Side-chain changes in a nanobody against an HdeA/HdeB family protein

The target is an HdeA/HdeB family protein from Rhodobacterales.

Target sequence: MRVLAMIAVIGMTASGSVAQDVDKCALTETWFNAAVQARLDGDTIGTVRRALRKDMDRTAAEQLAEFVFALPEEALTPEVAKAARTQCEAL

Starting nanobody, numbered sequentially rather than by an antibody scheme: QLQLVESGGGLVQAGGSLRLSCTASGSTGTMGWFRQGPGKEREFVAYISATAGWTYYADSVKGRFTISRDNAKNTLYLQMNSLKSEDTAVYYCAATYPGTGDPDVWGKGTRVTVSS

Folding the sequences together gives this model.
Amino acid sequence: MRVLAMIAVIGMTASGSVAQDVDKCALTETWFNAAVQARLDGDTIGTVRRALRKDMDRTAAEQLAEFVFALPEEALTPEVAKAARTQCEAL
Amino acid sequence: QLQLVESGGGLVQAGGSLRLSCTASGSTGTMGWFRQGPGKEREFVAYISATAGWTYYADSVKGRFTISRDNAKNTLYLQMNSLKSEDTAVYYCAATYPGTGDPDVWGKGTRVTVSS
């Protein structure tokens, strides 16, 4: 089983030593925060879905974007991403 | 046209439990529950993604309510535990069409009354 590595912003780099696996649950939090911010900035669901596909498969990108864009405006806070990370860690 | 039908509402004593259901006539994207209490605006309760399992809850229900779905039956559930008088409301099922963001489809609601 590969070591679940340190939490970092997308693009964590190895520092001349053995590269560490990126923590997928921390990445999930980062992706949700990015999607929430994009919606707050007025980006379209299509733009967000295409951006997410650089990091995940088509189905995951579609569902993440759809979920964030379905939220009521008062839910567009960092708490959505924290909840997604918590759910990821419980798997 | 996509239709949503809620059921399972009723009268329950404070501290009790109730399970709501919402059956969709076809495929849906994100689904969720909203509620409107007496003299209040409709408020968000919970959402669940189509297949990825992501959920999100309003603070007022977190830890007491559980949203789930059974896509084979096109059915959304809300398990409500530790009910309080403040949970008295008409509960509405809402859904997006697959691949869209805004919930465009709403049920007619099912009434929940929590007595003290």
């Amino acid at each position: 089983m590969r070591v679940l590595a340190m939490i970092a912003v997308i693009g964590m780099t190895a520092s001349g030593s053995v590269a560490q696996d990126v923590d997928k649950c921390a990445l999930t939090e980062t992706w949700f925060n990015a999607a929430v911010q994009a919606r707050l900035d007025g980006d379209t669901i299509g733009t967000v879905r295409r951006a997410l596909r650089k990091d995940m498969d088509r189905t995951a990108a579609e569902q993440l974007a759809e979920f964030v864009f379905a939220l009521p405006e008062e839910a567009l806070t960092p708490e959505v991403a924290k909840a997604a990370r918590t759910q990821c860690e419980a798997l | 046209q996509l239709q949503l039908v809620e059921s399972g509402g009723g009268l329950v004593q404070a501290g009790g439990s109730l399970r709501l259901s919402c059956t969709a006539s076809g495929s849906t994207g994100t689904m969720g529950w909203f509620r409107q209490g007496p003299g209040k605006e409709r408020e968000f309760v919970a959402y669940i993604s189509a297949t990825a399992g992501w959920t999100y809850y309003a603070d007022s229900v977190k830890g007491r309510f559980t949203i789930s779905r059974d896509n084979a039956k096109n059915t959304l559930y809300l398990q409500m535990n530790s009910l309080k008088s403040e949970d008295t409301a008409v509960y509405y099922c809402a859904a997006t069409y697959p691949g869209t963001g805004d919930p465009d489809v709403w049920g007619k609601g099912t009434r929940v009354t929590v007595s003290s």

Every structure and every shift in binding described here is a computational prediction, with no measurement to confirm it.

1. The first variant combines T51S, in the binder's CDR2 loop, with T100S and P103F in CDR3. T51 hydrogen-bonds to target Q63, T100 grazes target I45 and E66, and P103 rests against target A70. Predicted binding moves downward, so the starting design remains the parent. The new residues keep the same contacts, but binder Y56 leaves target A83 and binder G99 loses its backbone hydrogen bond to E66. Replacing a rigid proline may unsettle the loop, though any of the three changes could be responsible.

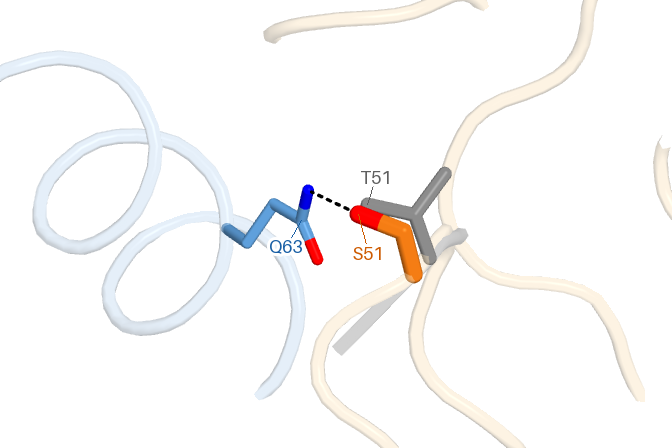
T51S beside target Q63, with the old side chain in gray, the new one in orange and target residues in blue. Only one of the repeated predictions is pictured each time, with dashes for its possible hydrogen bonds; the discussion ignores those that don't recur across predictions.

2. P98H replaces a CDR3 proline that only brushes target E66. Predicted affinity is retained at about the parent's level, and the change is not carried forward. Histidine makes the same glancing contact, which suggests that this side chain contributes little to the interface.

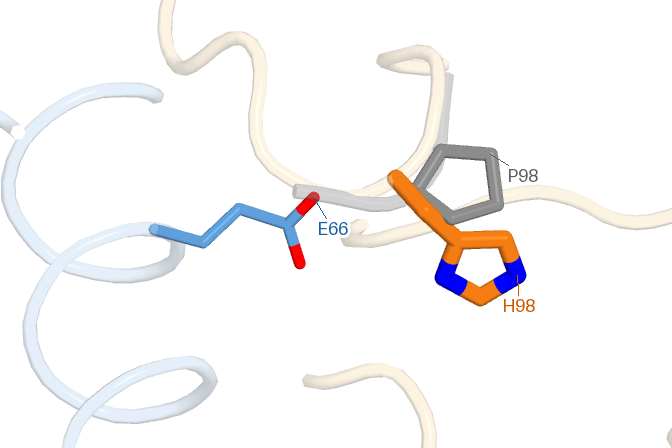
P98H near target E66.

3. T30H alters a CDR1 threonine that sits against target F67 and A70 and hydrogen-bonds to target E66 through its backbone. In this variant, modelled binding is greatly diminished. Histidine contacts E66 and F67 and bonds to the F67 backbone, but gives up A70 and the bond to E66. Binder Y47, A52 and Y56 also lose contacts, as though the ring were too bulky to let the nanobody settle.

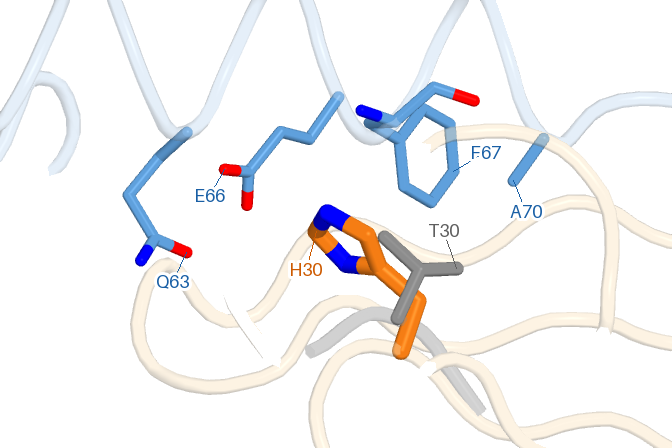
T30H among target Q63, E66, F67 and A70.

4. D102E lengthens an acidic CDR3 side chain that lightly touches target F69. Of parent and variant, neither is the clearly better predicted binder, so the parent stays. Glutamate skims target A70 as well as F69, but its extra reach apparently finds no useful partner.

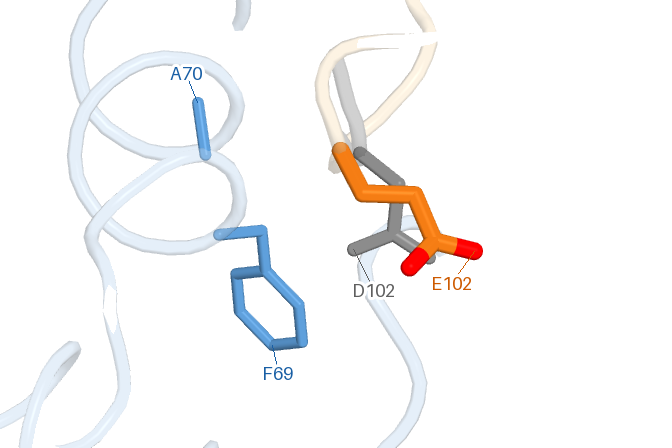
D102E beside target F69 and A70.

5. T96D puts aspartate in place of a CDR3 threonine that hydrogen-bonds to target E66. One would expect this variant to bind far more weakly than the parent. It has no reliable modelled position on the target. A likely reason is that a hydroxyl able to donate a hydrogen bond has become a carboxylate that repels E66.

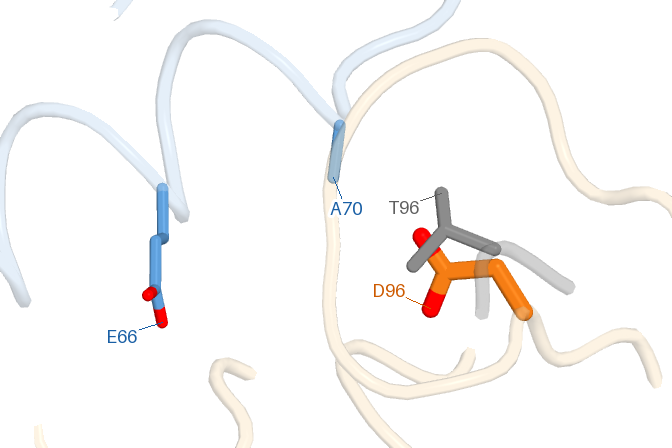
T96D with target E66 and A70.

6. G53S adds a side chain to a CDR2 glycine that just reaches target Q87. The variant is predicted to bind much more loosely, and no dependable complex emerges. So faint a contact does not explain the drop. Glycine allows backbone angles that other residues resist, and the loop may need them to position the neighboring W54.

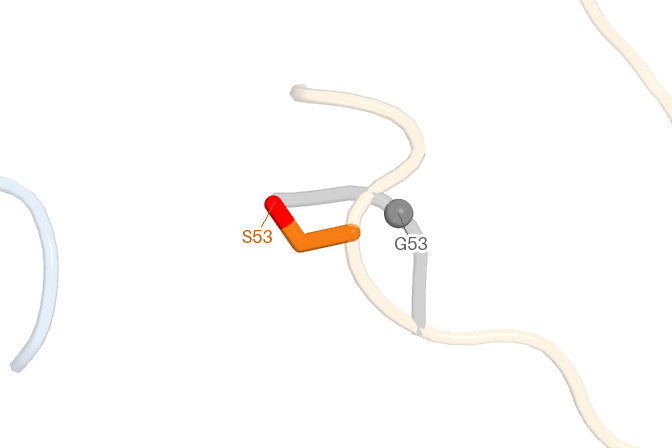
G53S, with the variant laid onto the parent's pose and no target residue close enough to draw.

7. T55S removes a methyl group from a CDR2 threonine whose backbone and side chain both hydrogen-bond to target Q87. The predicted direction of binding is upward, and this variant becomes the parent. Serine keeps those bonds. Elsewhere, binder T30 and G101 gain hydrogen bonds to target E66 and binder T96 settles against it, while binder A52 and G99 lose backbone bonds to target Q63 and E66, respectively. The benefit may come from this reseating around E66.

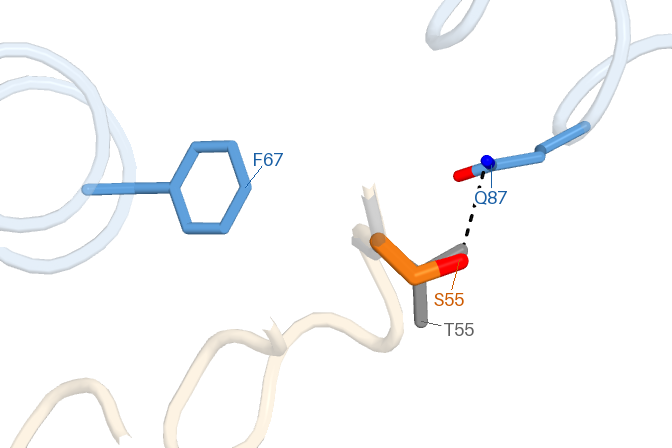
T55S beside target F67 and Q87.

8. A52D places a charge on CDR2, where alanine now only grazes target Q63. Predicted affinity is sharply diminished versus the parent. Aspartate gains no firmer hold on Q63, binder S55 loses a hydrogen bond to target Q87, and binder T96 and G101 lose their new contacts with target E66. A carboxylate held so close to the backbone may disturb the loop.

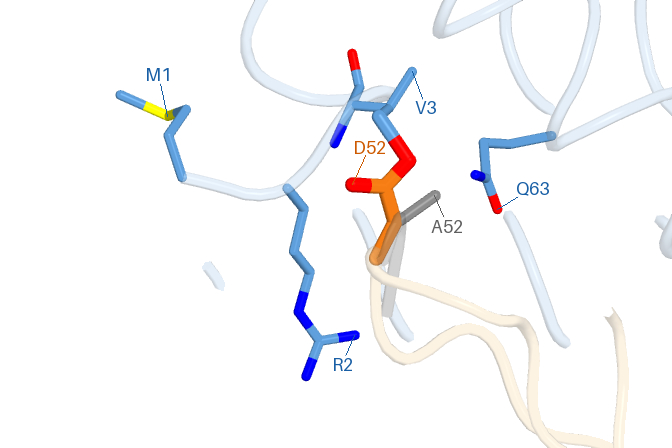
A52D with target M1, R2, V3 and Q63.

9. A50V, G99A and G101E come together. The backbone of binder A50 bonds to target Q63, G99 brushes target I45, R49 and E66, and the G101 backbone bonds to target E66 and A70. Computed binding is greatly reduced, with no trustworthy arrangement of the two proteins. Losing two glycines could restrict CDR3, and the new glutamate could repel E66, but the effects cannot be separated.

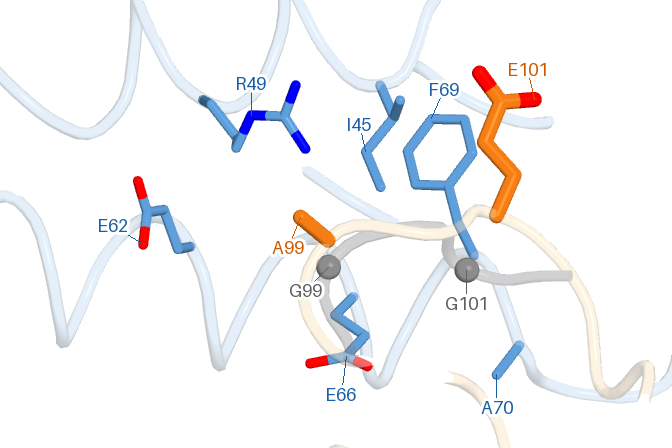
G101E and G99A with target I45, R49, E62, E66, F69 and A70.

10. This variant carries G29R, T30H and S55Q. In the parent, G29 skims target E66, T30 bonds to E66 while fitting against target F67 and A70, and S55 bonds to target Q87. Of the two designs, the better predicted binder is the parent, by a wide margin. R29 forms a salt bridge with E66, but binder positions 30 and 96 lose their hydrogen bonds to it, Q55 keeps only its backbone bond, and binder Y47 loses contacts. Histidine 30, already costly alone, is the likeliest cause.

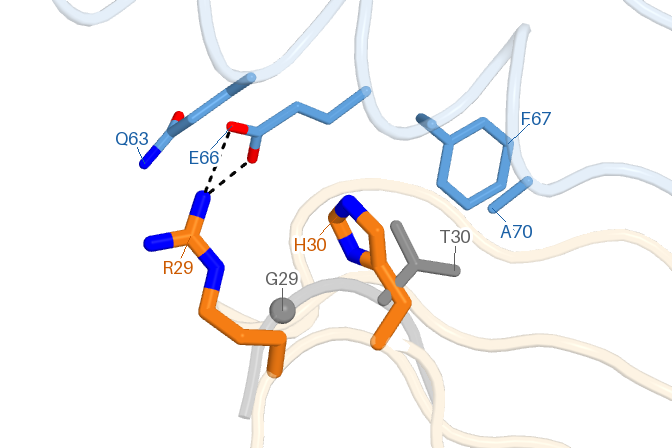
T30H and G29R near target Q63, E66, F67 and A70.

11. T30E swaps the same CDR1 threonine, with its bonds to target E66 and its fit against F67 and A70, for glutamate. The variant would be expected to bind much more weakly. Its placement on the target is uncertain, but a long acidic side chain probably both crowds this spot and repels E66.

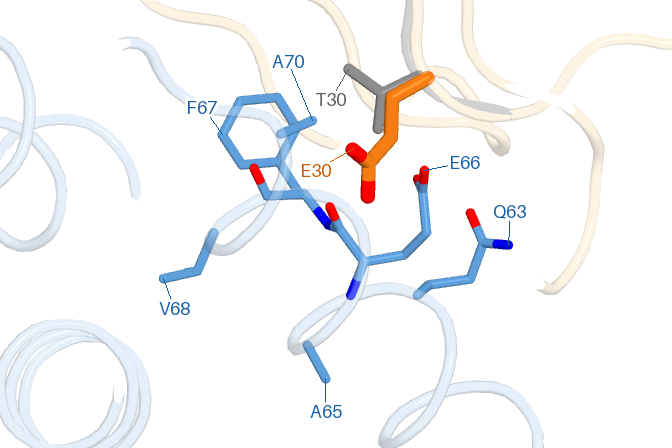
T30E, laid onto the parent's pose, with target residues including Q63, E66, F67 and A70.

12. Y47F, W54L and G101Y change CDR2 and CDR3 at once. Binder Y47 lies against target F67, A70, L71 and P72 and bonds to the A70 backbone. W54 contacts target F32, Q63, L64 and F67, and G101 makes backbone bonds to target E66 and A70. The prediction is far looser binding, without a convincing docked structure. Leucine may leave much of the tryptophan's hydrophobic patch uncovered, although the other changes could also matter.

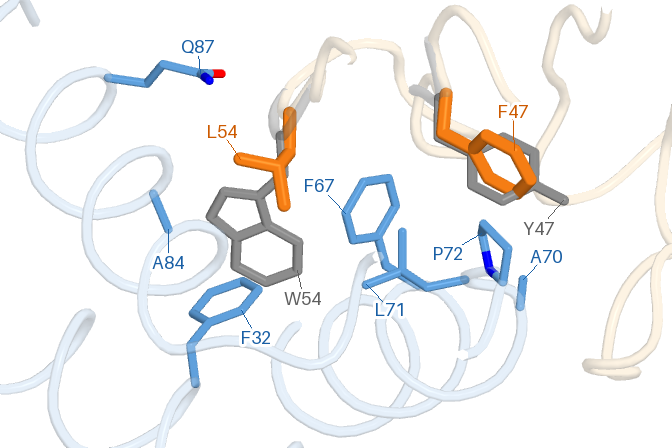
W54L and Y47F with target F32, F67, A70, L71, P72, A84 and Q87.

13. S55V, G99S and G101L replace the serine bonded to target Q87 and two CDR3 glycines, G99 grazing the target and G101 bonded to its E66 and A70. Predicted binding moves steeply downward. Valine, lacking a hydroxyl, keeps only the backbone bond to Q87. Neither S99 nor L101 stays in touch with the target, and binder T96 no longer presses on E66. CDR3 may need glycine to approach closely, though no single change is isolated.

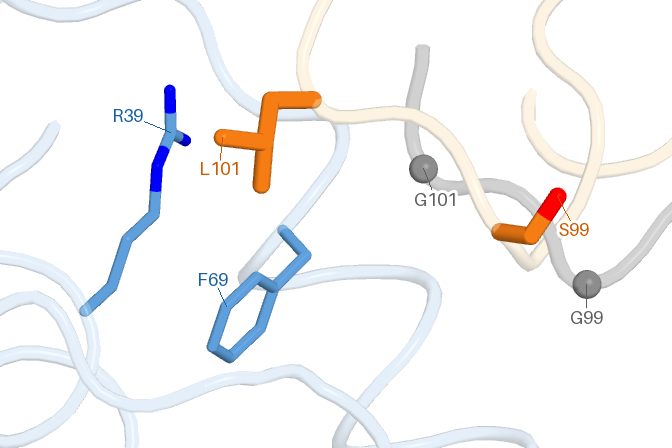
G101L and G99S near target R39 and F69, with the parent laid onto the variant's pose.

14. A52E, S55T and Y97R are made together. Binder A52 and Y97 lightly touch target Q63 and E66, respectively, and S55 bonds to target Q87. Predicted affinity improves over the parent, and all three changes are carried forward. E52 now lies against Q63, the restored T55 keeps the Q87 bonds, and R97 still only grazes E66. Glutamate's extra length may allow packing that aspartate could not manage, and arginine may attract E66 from a distance, but the credit belongs to the combination.

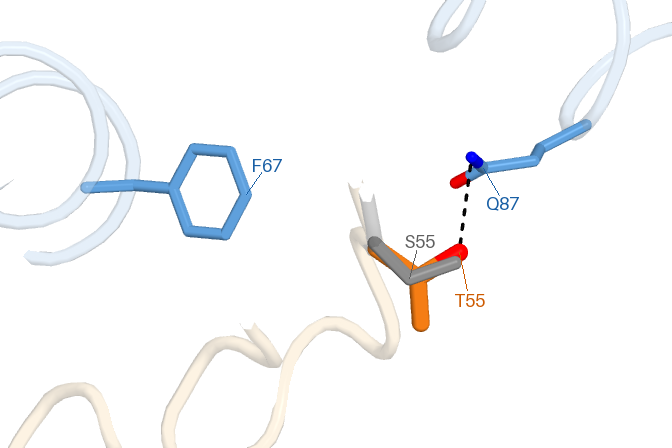
S55T beside target F67 and Q87.

15. Y47H, G53I and W54P all fall in the CDR2 region. Y47 covers target F67, A70, L71 and P72, G53 brushes target Q87, and W54 spans target F32, Q63, L64 and F67. In this variant, modelled binding is severely diminished and no reliable complex forms. The changes remove a large aromatic surface and constrain the backbone, either of which could explain the loss.

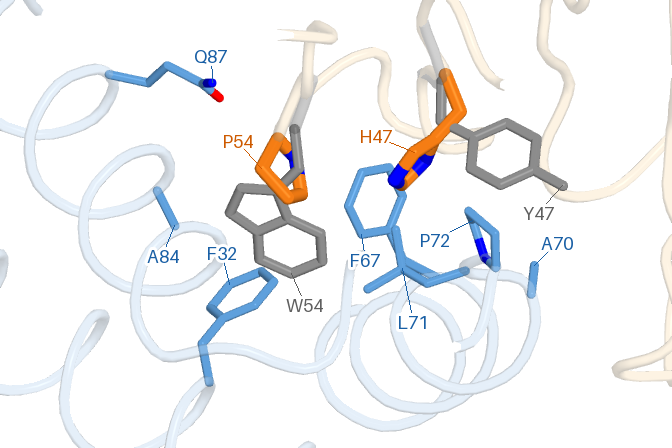
W54P and Y47H, laid onto the parent's pose, with target residues including F32, F67, A70, L71 and P72.

16. W54V changes only the tryptophan that lies across target F32, Q63, L64 and F67. Between parent and variant, the predicted better binder is the parent, by far. The variant cannot be placed on the target with confidence. Valine is hydrophobic too, so the patch probably needs the size and flat face of the indole ring.

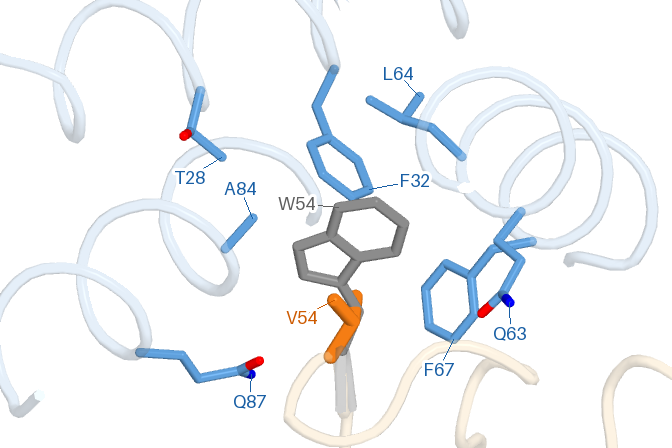
W54V, laid onto the parent's pose, with target residues including F32, Q63, L64 and F67.

17. Y47L replaces the tyrosine at the start of CDR2, which contacts target F67, A70, L71 and P72 and bonds to the A70 backbone. One would expect this variant to bind more tightly, and it becomes the parent. Leucine gives up the hydrogen bond and P72 but holds F67, A70 and L71. Binder T30 gains packing against target E66, and binder Y56 against L71. A more compact nonpolar side chain seems to let its neighbors close in.

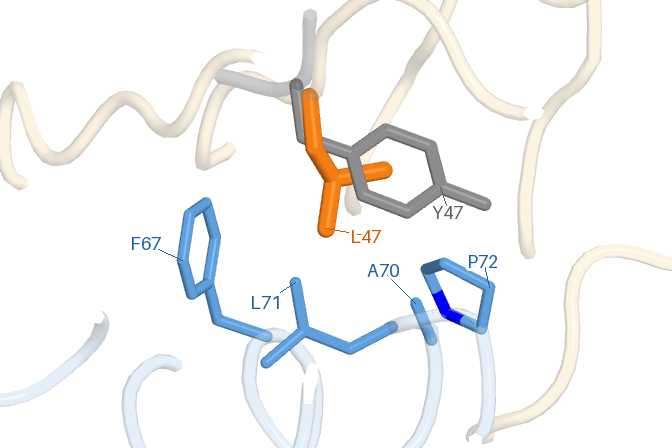
Y47L among target F67, A70, L71 and P72.

18. A50L enlarges a CDR2 alanine whose backbone hydrogen-bonds to target Q63. The variant is predicted to bind much like the parent, so alanine stays. Leucine keeps the bond, and the added bulk probably matters little because the main chain makes the contact.

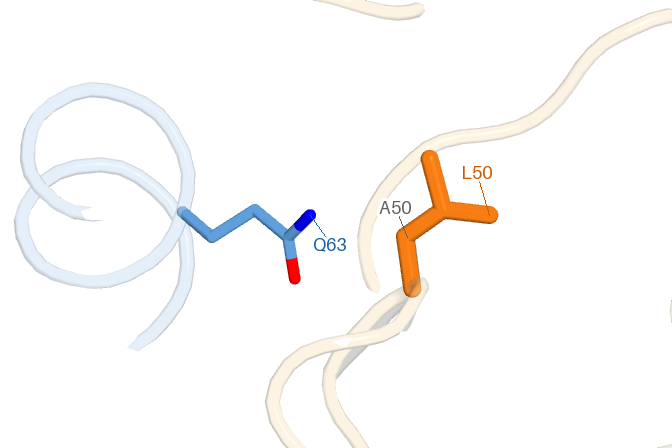
A50L beside target Q63.

19. L47Y, E52G and T100Y are combined. In the parent, L47 meets target F67, A70 and L71, E52 rests on target A60 and Q63 with a backbone bond to Q63, and the T100 backbone bonds to target E66. Predicted binding drops steeply, and the parent stands. Y47 regains P72 and the A70 bond but leaves F67, G52 makes no lasting contact, and Y100 merely grazes E66. Binder A50 and T51 also lose backbone bonds to Q63. The looser hold on Q63 and E66 plausibly outweighs new packing by binder F34, W54 and T96.

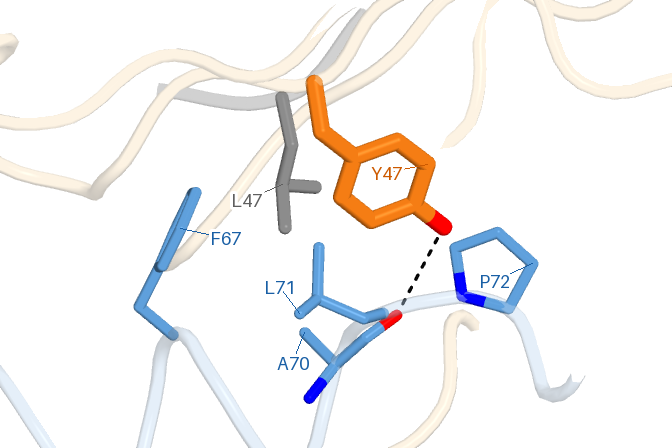
L47Y among target F67, A70, L71 and P72.

The best design overall is variant 17, which differs from the start by Y47L, A52E and Y97R, with position 55 back at threonine. It is predicted to bind far better than the starting nanobody, and its interface is modelled with confidence.

Final sequence: QLQLVESGGGLVQAGGSLRLSCTASGSTGTMGWFRQGPGKEREFVALISATEGWTYYADSVKGRFTISRDNAKNTLYLQMNSLKSEDTAVYYCAATRPGTGDPDVWGKGTRVTVSS

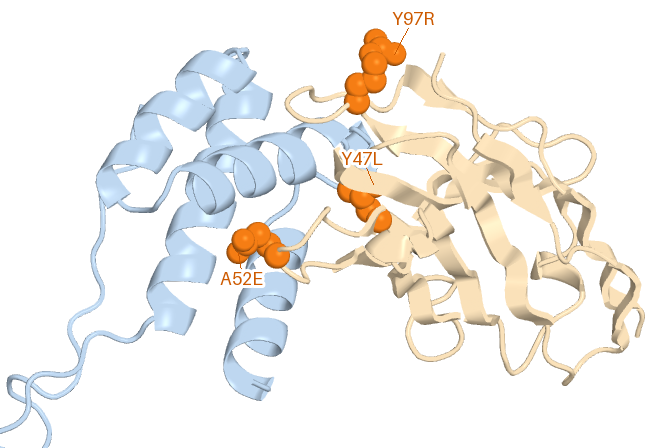
The whole final complex, with the target in pale blue, the binder in pale orange and the side chains that differ from the start as orange spheres.

The predictions favor a binder that covers the hydrophobic surface around target F67 with well-fitted side chains. That means a broad tryptophan at binder position 54, leucine in preference to tyrosine at 47, and a small threonine at 30. Binder Y56 and F44 extend this packing, though neither was varied.

Around that surface, the favored designs hydrogen-bond to target Q63 through binder positions 50 to 52, to target Q87 through serine or threonine at 55, and to target E66 through T30 and the CDR3 backbone, with T96 alongside. Glutamate at 52 and arginine at 97 are supported only as part of a combination. Positions 50, 98 and 102 each tolerate the single change tried there.

The predictions argue against acidic residues at 30 or 96, histidine at 30, aspartate at 52 and smaller side chains at 54. They also favor keeping glycine at 53 and, less certainly, at 99 and 101, where the loops appear to need its freedom to fit against the target.